Researcher: What is the target?

Modeller: An HPr family phosphocarrier protein from Domibacillus, possibly a single domain of it. The site spans two helices, the loop leading into one of them and neighbouring strands. All structures and effects here are computed, not measured.

Researcher: The binder is a nanobody, numbered sequentially along its chain. These are the sequences.

Target: MTMLQKQIVVGLDPGLESRAASHFVQKASSFSSDILLIKNEKKVAAKSIMGIMASAIRQGDNVTLITNGQDEEKAIHVLGGILTSGFDK

Starting binder: EVKLVESGGGLVQPGGSLRLSCAASGSIFILSEMGWYRQTPGKQRDLVADIASDGRTLYGDSVKGRFTISRDNTKNTVYLQMNSLKPEDTAVYYCYGFYSSRTMYWGQGTQVTVSS

Computed backbone of the complex, before any changes:
Amino acid sequence: MTMLQKQIVVGLDPGLESRAASHFVQKASSFSSDILLIKNEKKVAAKSIMGIMASAIRQGDNVTLITNGQDEEKAIHVLGGILTSGFDK
Amino acid sequence: EVKLVESGGGLVQPGGSLRLSCAASGSIFILSEMGWYRQTPGKQRDLVADIASDGRTLYGDSVKGRFTISRDNTKNTVYLQMNSLKPEDTAVYYCYGFYSSRTMYWGQGTQVTVSS
Repeated sequence: MTMLQKQIVVGLDPGLESRAASHFVQKASSFSSDILLIKNEKKVAAKSIMGIMASAIRQGDNVTLITNGQDEEKAIHVLGGILTSGFDK
Repeated sequence: EVKLVESGGGLVQPGGSLRLSCAASGSIFILSEMGWYRQTPGKQRDLVADIASDGRTLYGDSVKGRFTISRDNTKNTVYLQMNSLKPEDTAVYYCYGFYSSRTMYWGQGTQVTVSS
């Protein structure tokens, strides 16, 4: 019904590649929300490992994170934090 | 309701082979991607392999050249042929399936143990 979006300058070093991409997708898959990333007007499903790998999202890129669903607030906070600051432990 | 059921795990000696299978059951459409993650105790799950409905594949770096992923779209089933197994391949292997953009389905996992 409603959705959330957030514009992010990617701080994750070096970005969504290799293990970082696979871990991001796994984290995204823990949410029930529909989750999209937009880079250069191209939409990528955050739960698609092939889509995320192909997106070539790197540190310094501008992306829009969109979440839509019952857990959209948790999803945008957690995934936005990963994109901005990296994986916290 | 979609359910993923893995099979084919077990104990094997180093250098050996195993073939994992994962079938999606229930009222379903063709999954856009299917694949495998694996997890060792105390570590995050790592990608093993992914295959799209059109046959495109991706492999984790540690398994390239040793593992082959394939799928049968008519059965919504994904297969992982694991050759030249090493002790570091020991893990719980989780099958997953992805449809469109919203839902990721996960299996319960199957143990693979590579030990002398």

Each trial is compared with the reference, the best design so far. What happens with I to Q at position 51, F to P at 98, R to I at 102 and M to A at 104?

Modeller: That comes out far behind in the prediction, with no reliable placement. In CDR3, F98 rests against target K47 and S48, R102's backbone hydrogen-bonds to K47, and M104 covers S29 and K47. I51, in CDR2, has no steady contact. Proline may distort the loop and alanine offers less surface, but neither is isolated.

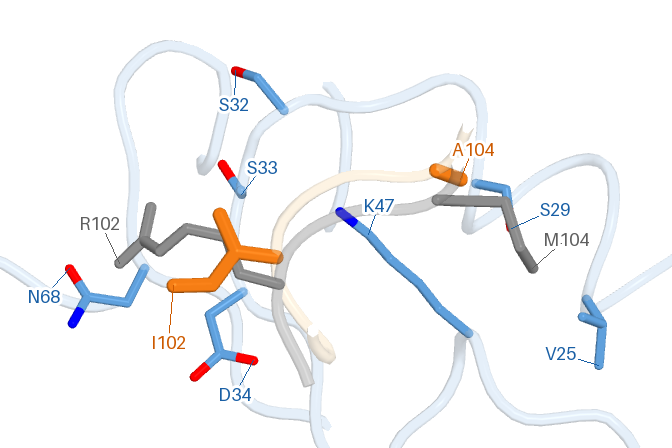
R to I at 102 and M to A at 104 near target S29, D34 and K47, with old side chains gray, new ones orange and target residues blue. The close-ups each come from a single predicted structure, whose polar contacts are dashed; the text counts only contacts that most of the models share.

Researcher: And F to D at 98 with S to E at 101?

Modeller: The pair is expected to hurt, and the pose becomes uncertain. S101 hydrogen-bonds to target D34, so glutamate there could bring like charges together, while aspartate at 98 gives up a nonpolar surface.

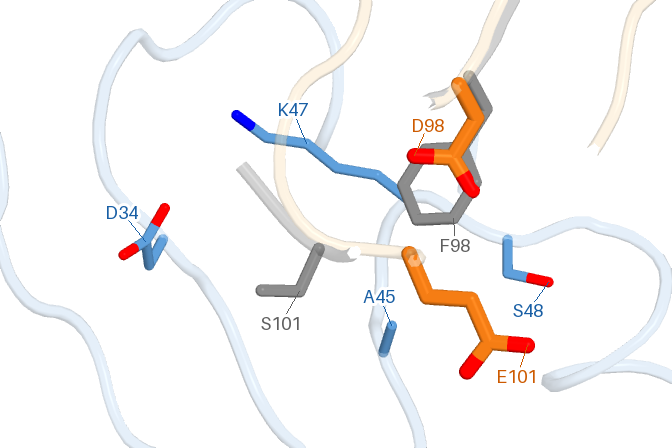
S to E at 101 and F to D at 98, with target D34, K47 and S48.

Researcher: What about L to F at 58 and F to L at 98?

Modeller: This is predicted to improve binding and becomes the reference. In CDR2, L58 lies against target M50 and M53, whereas F58 meets S22 and I49. L98 keeps the contact with target K47 and S48. Framework Q44 and D46 lose their hydrogen bonds to target H23, so the binder may settle differently around the new ring.

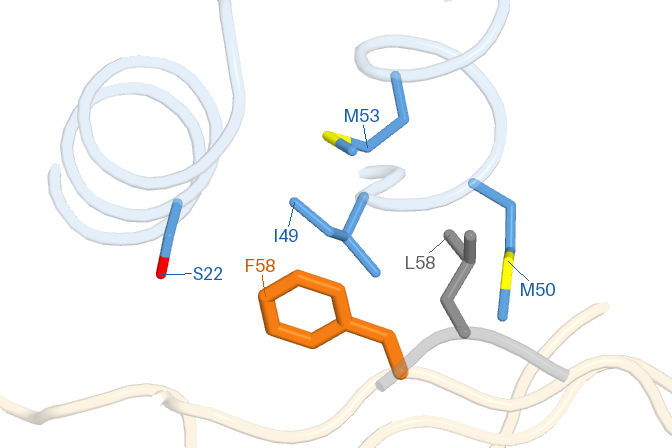
L to F at 58, with target S22, I49, M50 and M53.

Researcher: Then A to I at 52, R to Y at 56, F to W at 58 and L to H at 98?

Modeller: The set is computed to be highly unfavorable. No dependable pose emerges. Bulky CDR2 replacements may crowd target I49 and M50, and histidine makes position 98 more polar.

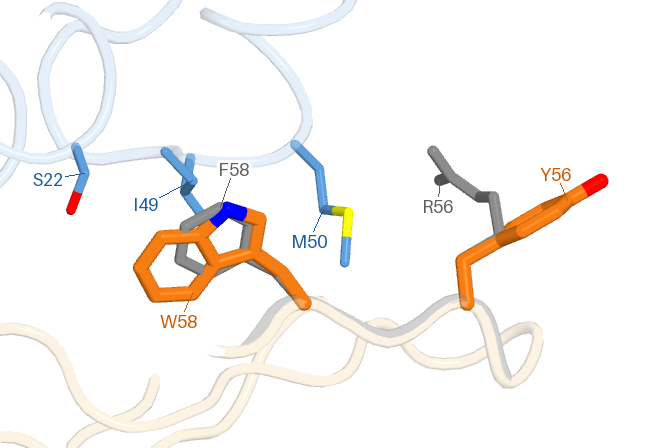
F to W at 58 and R to Y at 56, overlaid on the earlier pose by target S22, I49 and M50.

Researcher: How do E to W at 33 and D to Y at 50 fare?

Modeller: They fall far behind in the prediction, leaving the complex unresolved. E33, in CDR1, hydrogen-bonds to target S48 and touches M50, while D50, in CDR2, sits against I49. Large rings may not fit there, and tryptophan cannot accept a hydrogen bond as glutamate does.

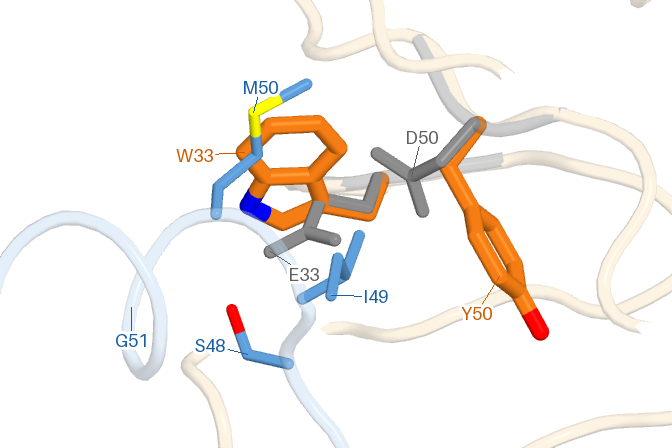
E to W at 33 and D to Y at 50, overlaid on the earlier pose by target S48, I49 and M50.

Researcher: What does R to I at 56 do alone?

Modeller: It is predicted to impair binding severely, with no trustworthy pose. R56 lies along target M50. Isoleucine might seem a natural partner for methionine, but arginine's reach or charge may matter more.

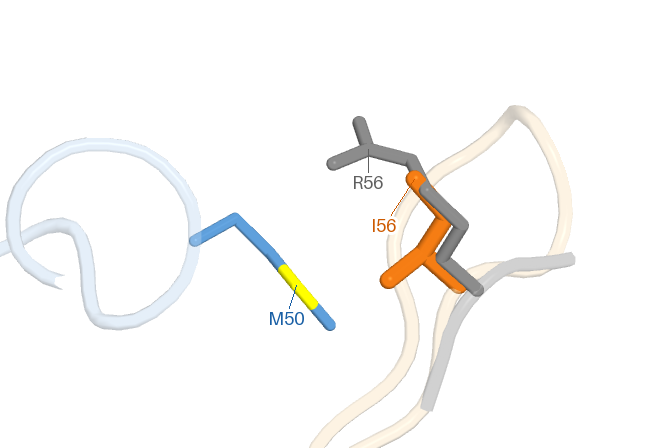
R to I at 56, overlaid on the earlier pose by target M50.

Researcher: Take T to F at 57, F to V at 58, R to K at 102 and M to L at 104.

Modeller: Those are expected to hurt. V58 trades target S22 and I49 for M50 and M53, and L104 keeps S29 but loses K47. K102 preserves arginine's salt bridge to target D34, and F57, like threonine, only grazes M50. Binder E33 and Y37 gain hydrogen bonds to the target backbone, apparently without compensating.

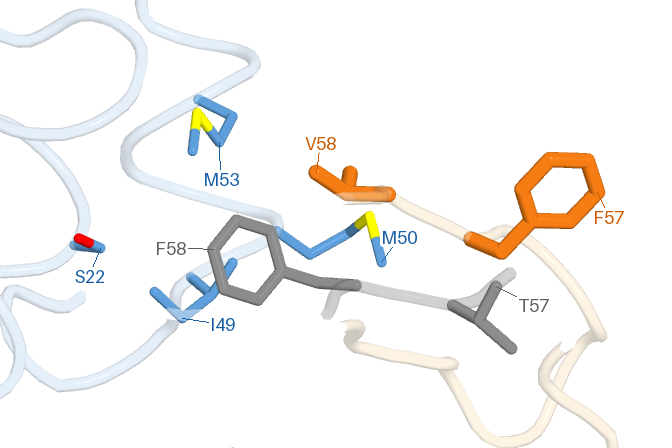
F to V at 58 and T to F at 57, with target S22, I49, M50 and M53.

Researcher: And S to A at 53, S to G at 101, R to A at 102 and T to R at 103?

Modeller: That comes out ahead in the prediction, and the whole set carries forward. Position 102 loses its salt bridge to target D34, which R103 only brushes. Position 101 still skims target A45, and 53 stays clear. The contacts don't explain the gain; smaller residues may let CDR3 settle better.

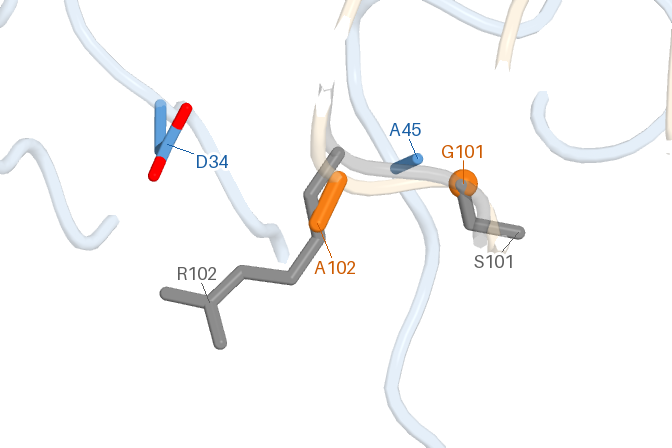
R to A at 102 and S to G at 101, with target D34 and A45.

Researcher: What about R to F at 56 with L to F at 98?

Modeller: The prediction puts it far behind, without a settled pose. The starting design accommodates F98 against target K47 and S48, so suspicion falls more on losing arginine beside M50.

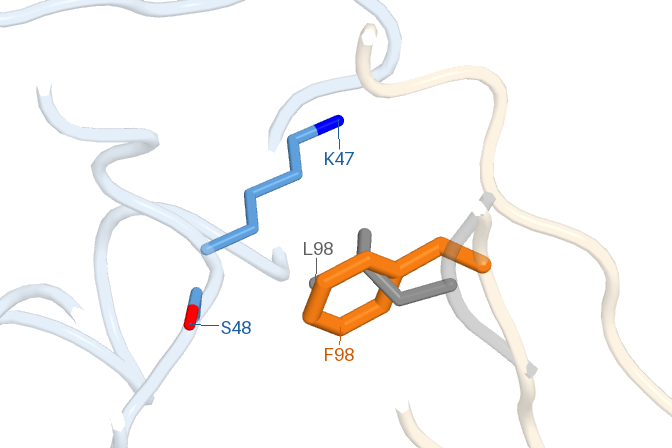
L to F at 98, overlaid on the earlier pose by target K47 and S48.

Researcher: Now E to L at 33, T to L at 57, L to E at 98 and A to T at 102?

Modeller: Together they are computed to be very unfavorable, and placement is unreliable. L33's side chain cannot hydrogen-bond to target S48, and E98 puts a charge where leucine meets K47 and S48. Positions 57 and 102 have only marginal contacts to lose.

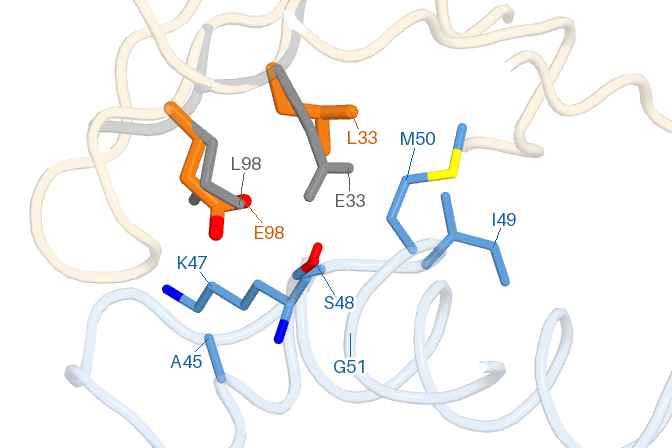
E to L at 33 and L to E at 98, overlaid on the earlier pose by target K47, S48 and M50.

Researcher: And F to I at 58 by itself?

Modeller: That is predicted to impair binding. I58 keeps target I49 and adds M50 and M53, but loses S22. Framework Y37 and L47 lose hydrogen bonds to target S29 and Q26, though others form to the target backbone. The ring may hold the framework in a better position.

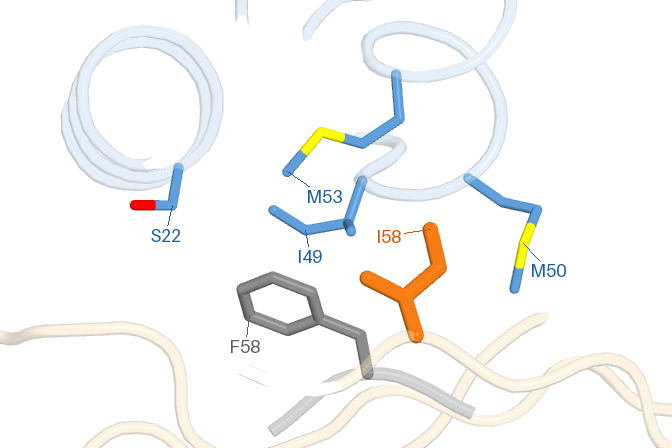
F to I at 58, with target S22, I49, M50 and M53.

Researcher: How about A to F at 52, L to V at 98, G to L at 101 and R to S at 103?

Modeller: Expect that to hurt greatly; the model finds no convincing arrangement. Added bulk at 52 and 101 may crowd target M50 and A45. Valine shortens the reach toward K47, and serine removes the positive charge near D34.

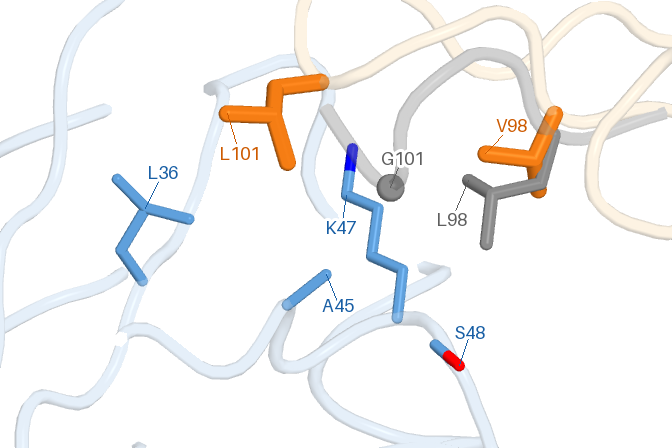
G to L at 101 and L to V at 98, overlaid on the earlier pose by target A45, K47 and S48.

Researcher: What if R to I at 56 comes with R to G at 103?

Modeller: It again lands far behind in the prediction, with an uncertain pose. Isoleucine beside target M50 is already costly alone, so this says little about 103.

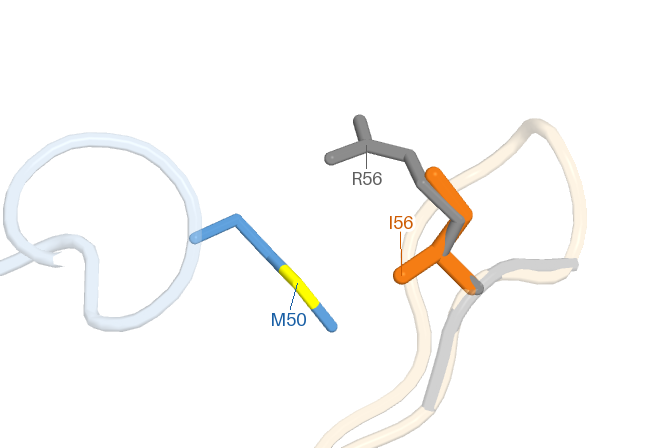
R to I at 56, overlaid on the earlier pose by target M50.

Researcher: And E to L at 33 with R to N at 103?

Modeller: Predicted binding is badly impaired, and no pose is credible. Losing E33's hydrogen bond to target S48 is a plausible cause, though the charge near D34 goes too.

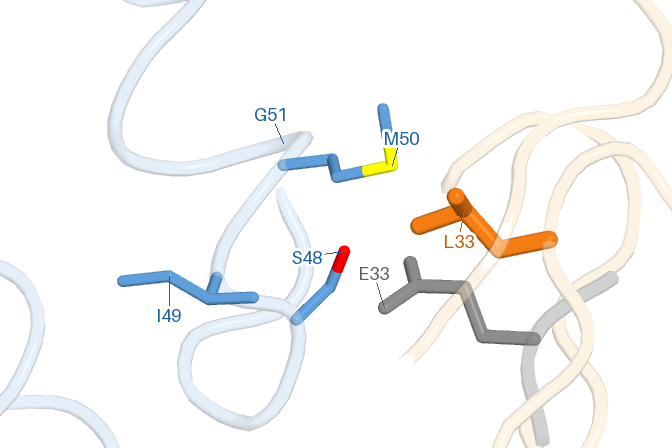
E to L at 33, with target S48, I49 and M50.

Researcher: Consider D to E at 50 and R to K at 103.

Modeller: These conservative mutations are computed to be unfavorable. E50 hydrogen-bonds to target S48 and the backbone of I49 and M50, and K103 forms a salt bridge with D34. But binder E33 loses S48, suggesting that the longer acid displaces an existing partner.

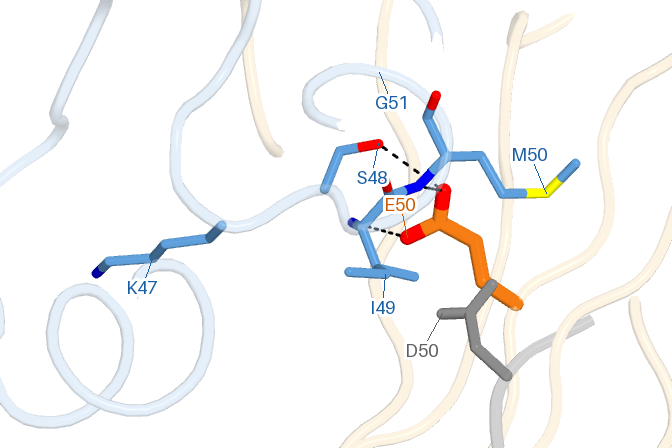
D to E at 50, with target S48, I49 and M50.

Researcher: What does Y to D at 99 do?

Modeller: It is expected to help, and joins the reference. Neither residue at this CDR3 position steadily touches the target. However, binder R103 gains a salt bridge to target D34, A102 settles against A45, and Y37 against S29. The effect is probably indirect, through loop shape.

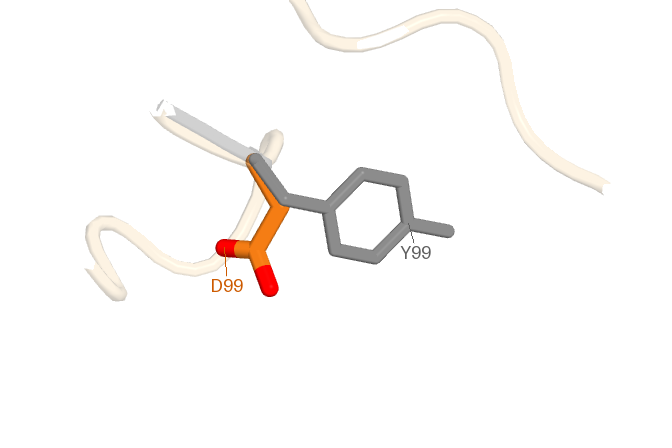
Y to D at 99, with no target residue close enough to draw.

Researcher: And D to S at 50?

Modeller: The prediction is essentially unchanged, so the reference keeps aspartate. S50 only grazes target I49 and M50, while binder Y37 and R56 ease away from S29 and M50. The charge at 50 appears dispensable, and R56's value may go beyond touching M50.

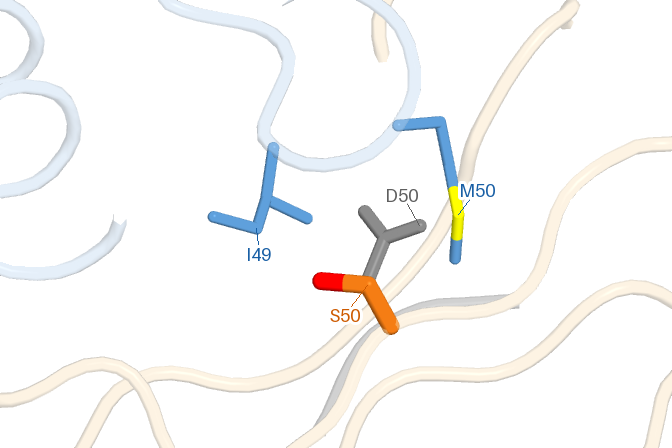
D to S at 50, with target I49 and M50.

Researcher: How do A to I at 52, R to L at 56, F to L at 58 and R to Y at 103 fare?

Modeller: They are predicted to impair binding sharply. I52, L56 and L58 all meet target M50, but Y103 loses the salt bridge to D34, and binder Y37 loses its hydrogen bond to S29. More nonpolar contact around M50 seems a poor exchange.

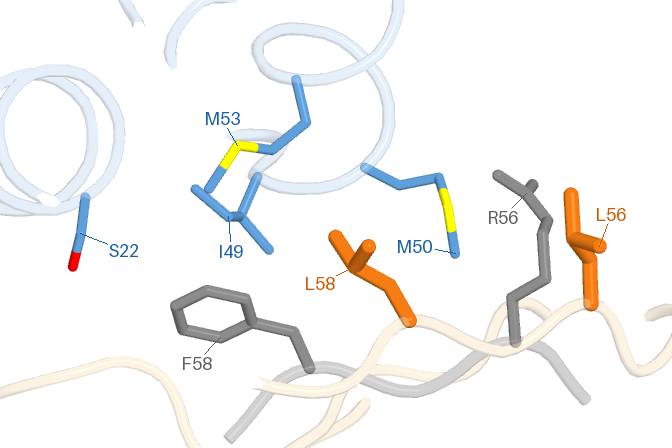
F to L at 58 and R to L at 56, with target I49, M50 and M53.

Researcher: And D to V at 50 with F to V at 58?

Modeller: That pair comes out far behind in the prediction. V50 touches target I49 and M50, while V58 leaves I49 for M50 and M53. Binder Y37 and L47 lose their hydrogen bonds to target S29 and Q26, as with isoleucine at 58, again suggesting a shifted framework.

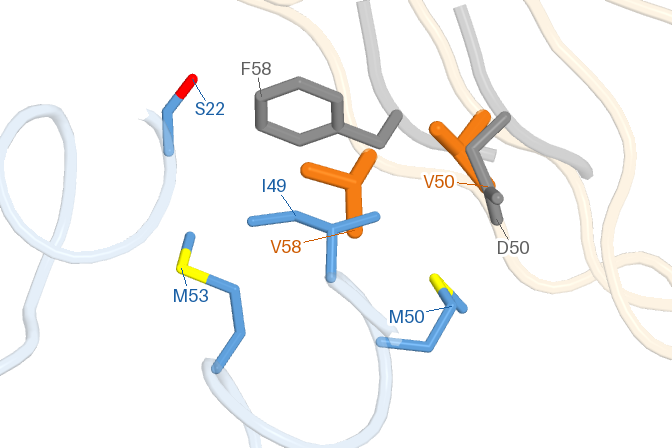
F to V at 58 and D to V at 50, with target I49, M50 and M53.

Researcher: Which design is best overall?

Modeller: The reference after Y to D at 99, which also carries A53, F58, L98, G101, A102 and R103. It is far ahead of the start in the prediction, with a confidently modelled interface.

Final binder: EVKLVESGGGLVQPGGSLRLSCAASGSIFILSEMGWYRQTPGKQRDLVADIAADGRTFYGDSVKGRFTISRDNTKNTVYLQMNSLKPEDTAVYYCYGLDSGARMYWGQGTQVTVSS

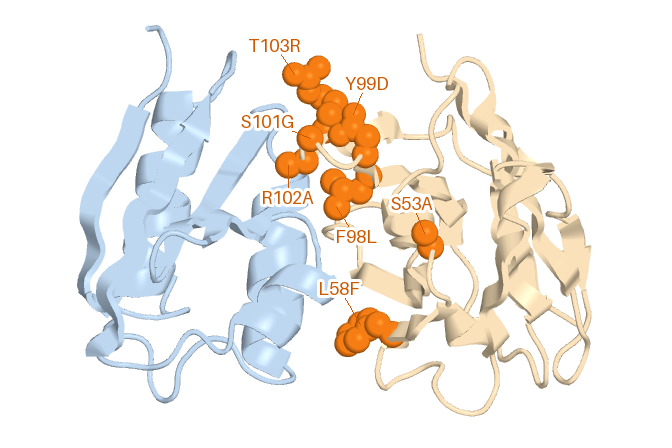
The final complex, with the target pale blue, the binder pale orange and side chains that differ from the start as orange spheres.

Researcher: So what does this target want from a binder?

Modeller: The predictions favor phenylalanine at 58 against target I49, arginine at 56 beside M50, and a small residue at 50. They also favor E33 hydrogen-bonding to target S48, though that position never changes alone.

In CDR3, again judging mostly from combined mutations, they favor leucine at 98 against target K47 and S48, methionine at 104 against S29 and K47, small residues at 101 and 102, and arginine at 103 paired with D34. Aspartate at 99 appears to support that arrangement. In the framework, Y37 and L47 hold target S29 and Q26, and D61 forms a salt bridge with R19.

They argue against hydrophobic replacements at 33 and 56, smaller aliphatic residues at 58, acids at 98 and added bulk at 50 and 52. Extra contacts around target M50 do not by themselves improve predicted binding.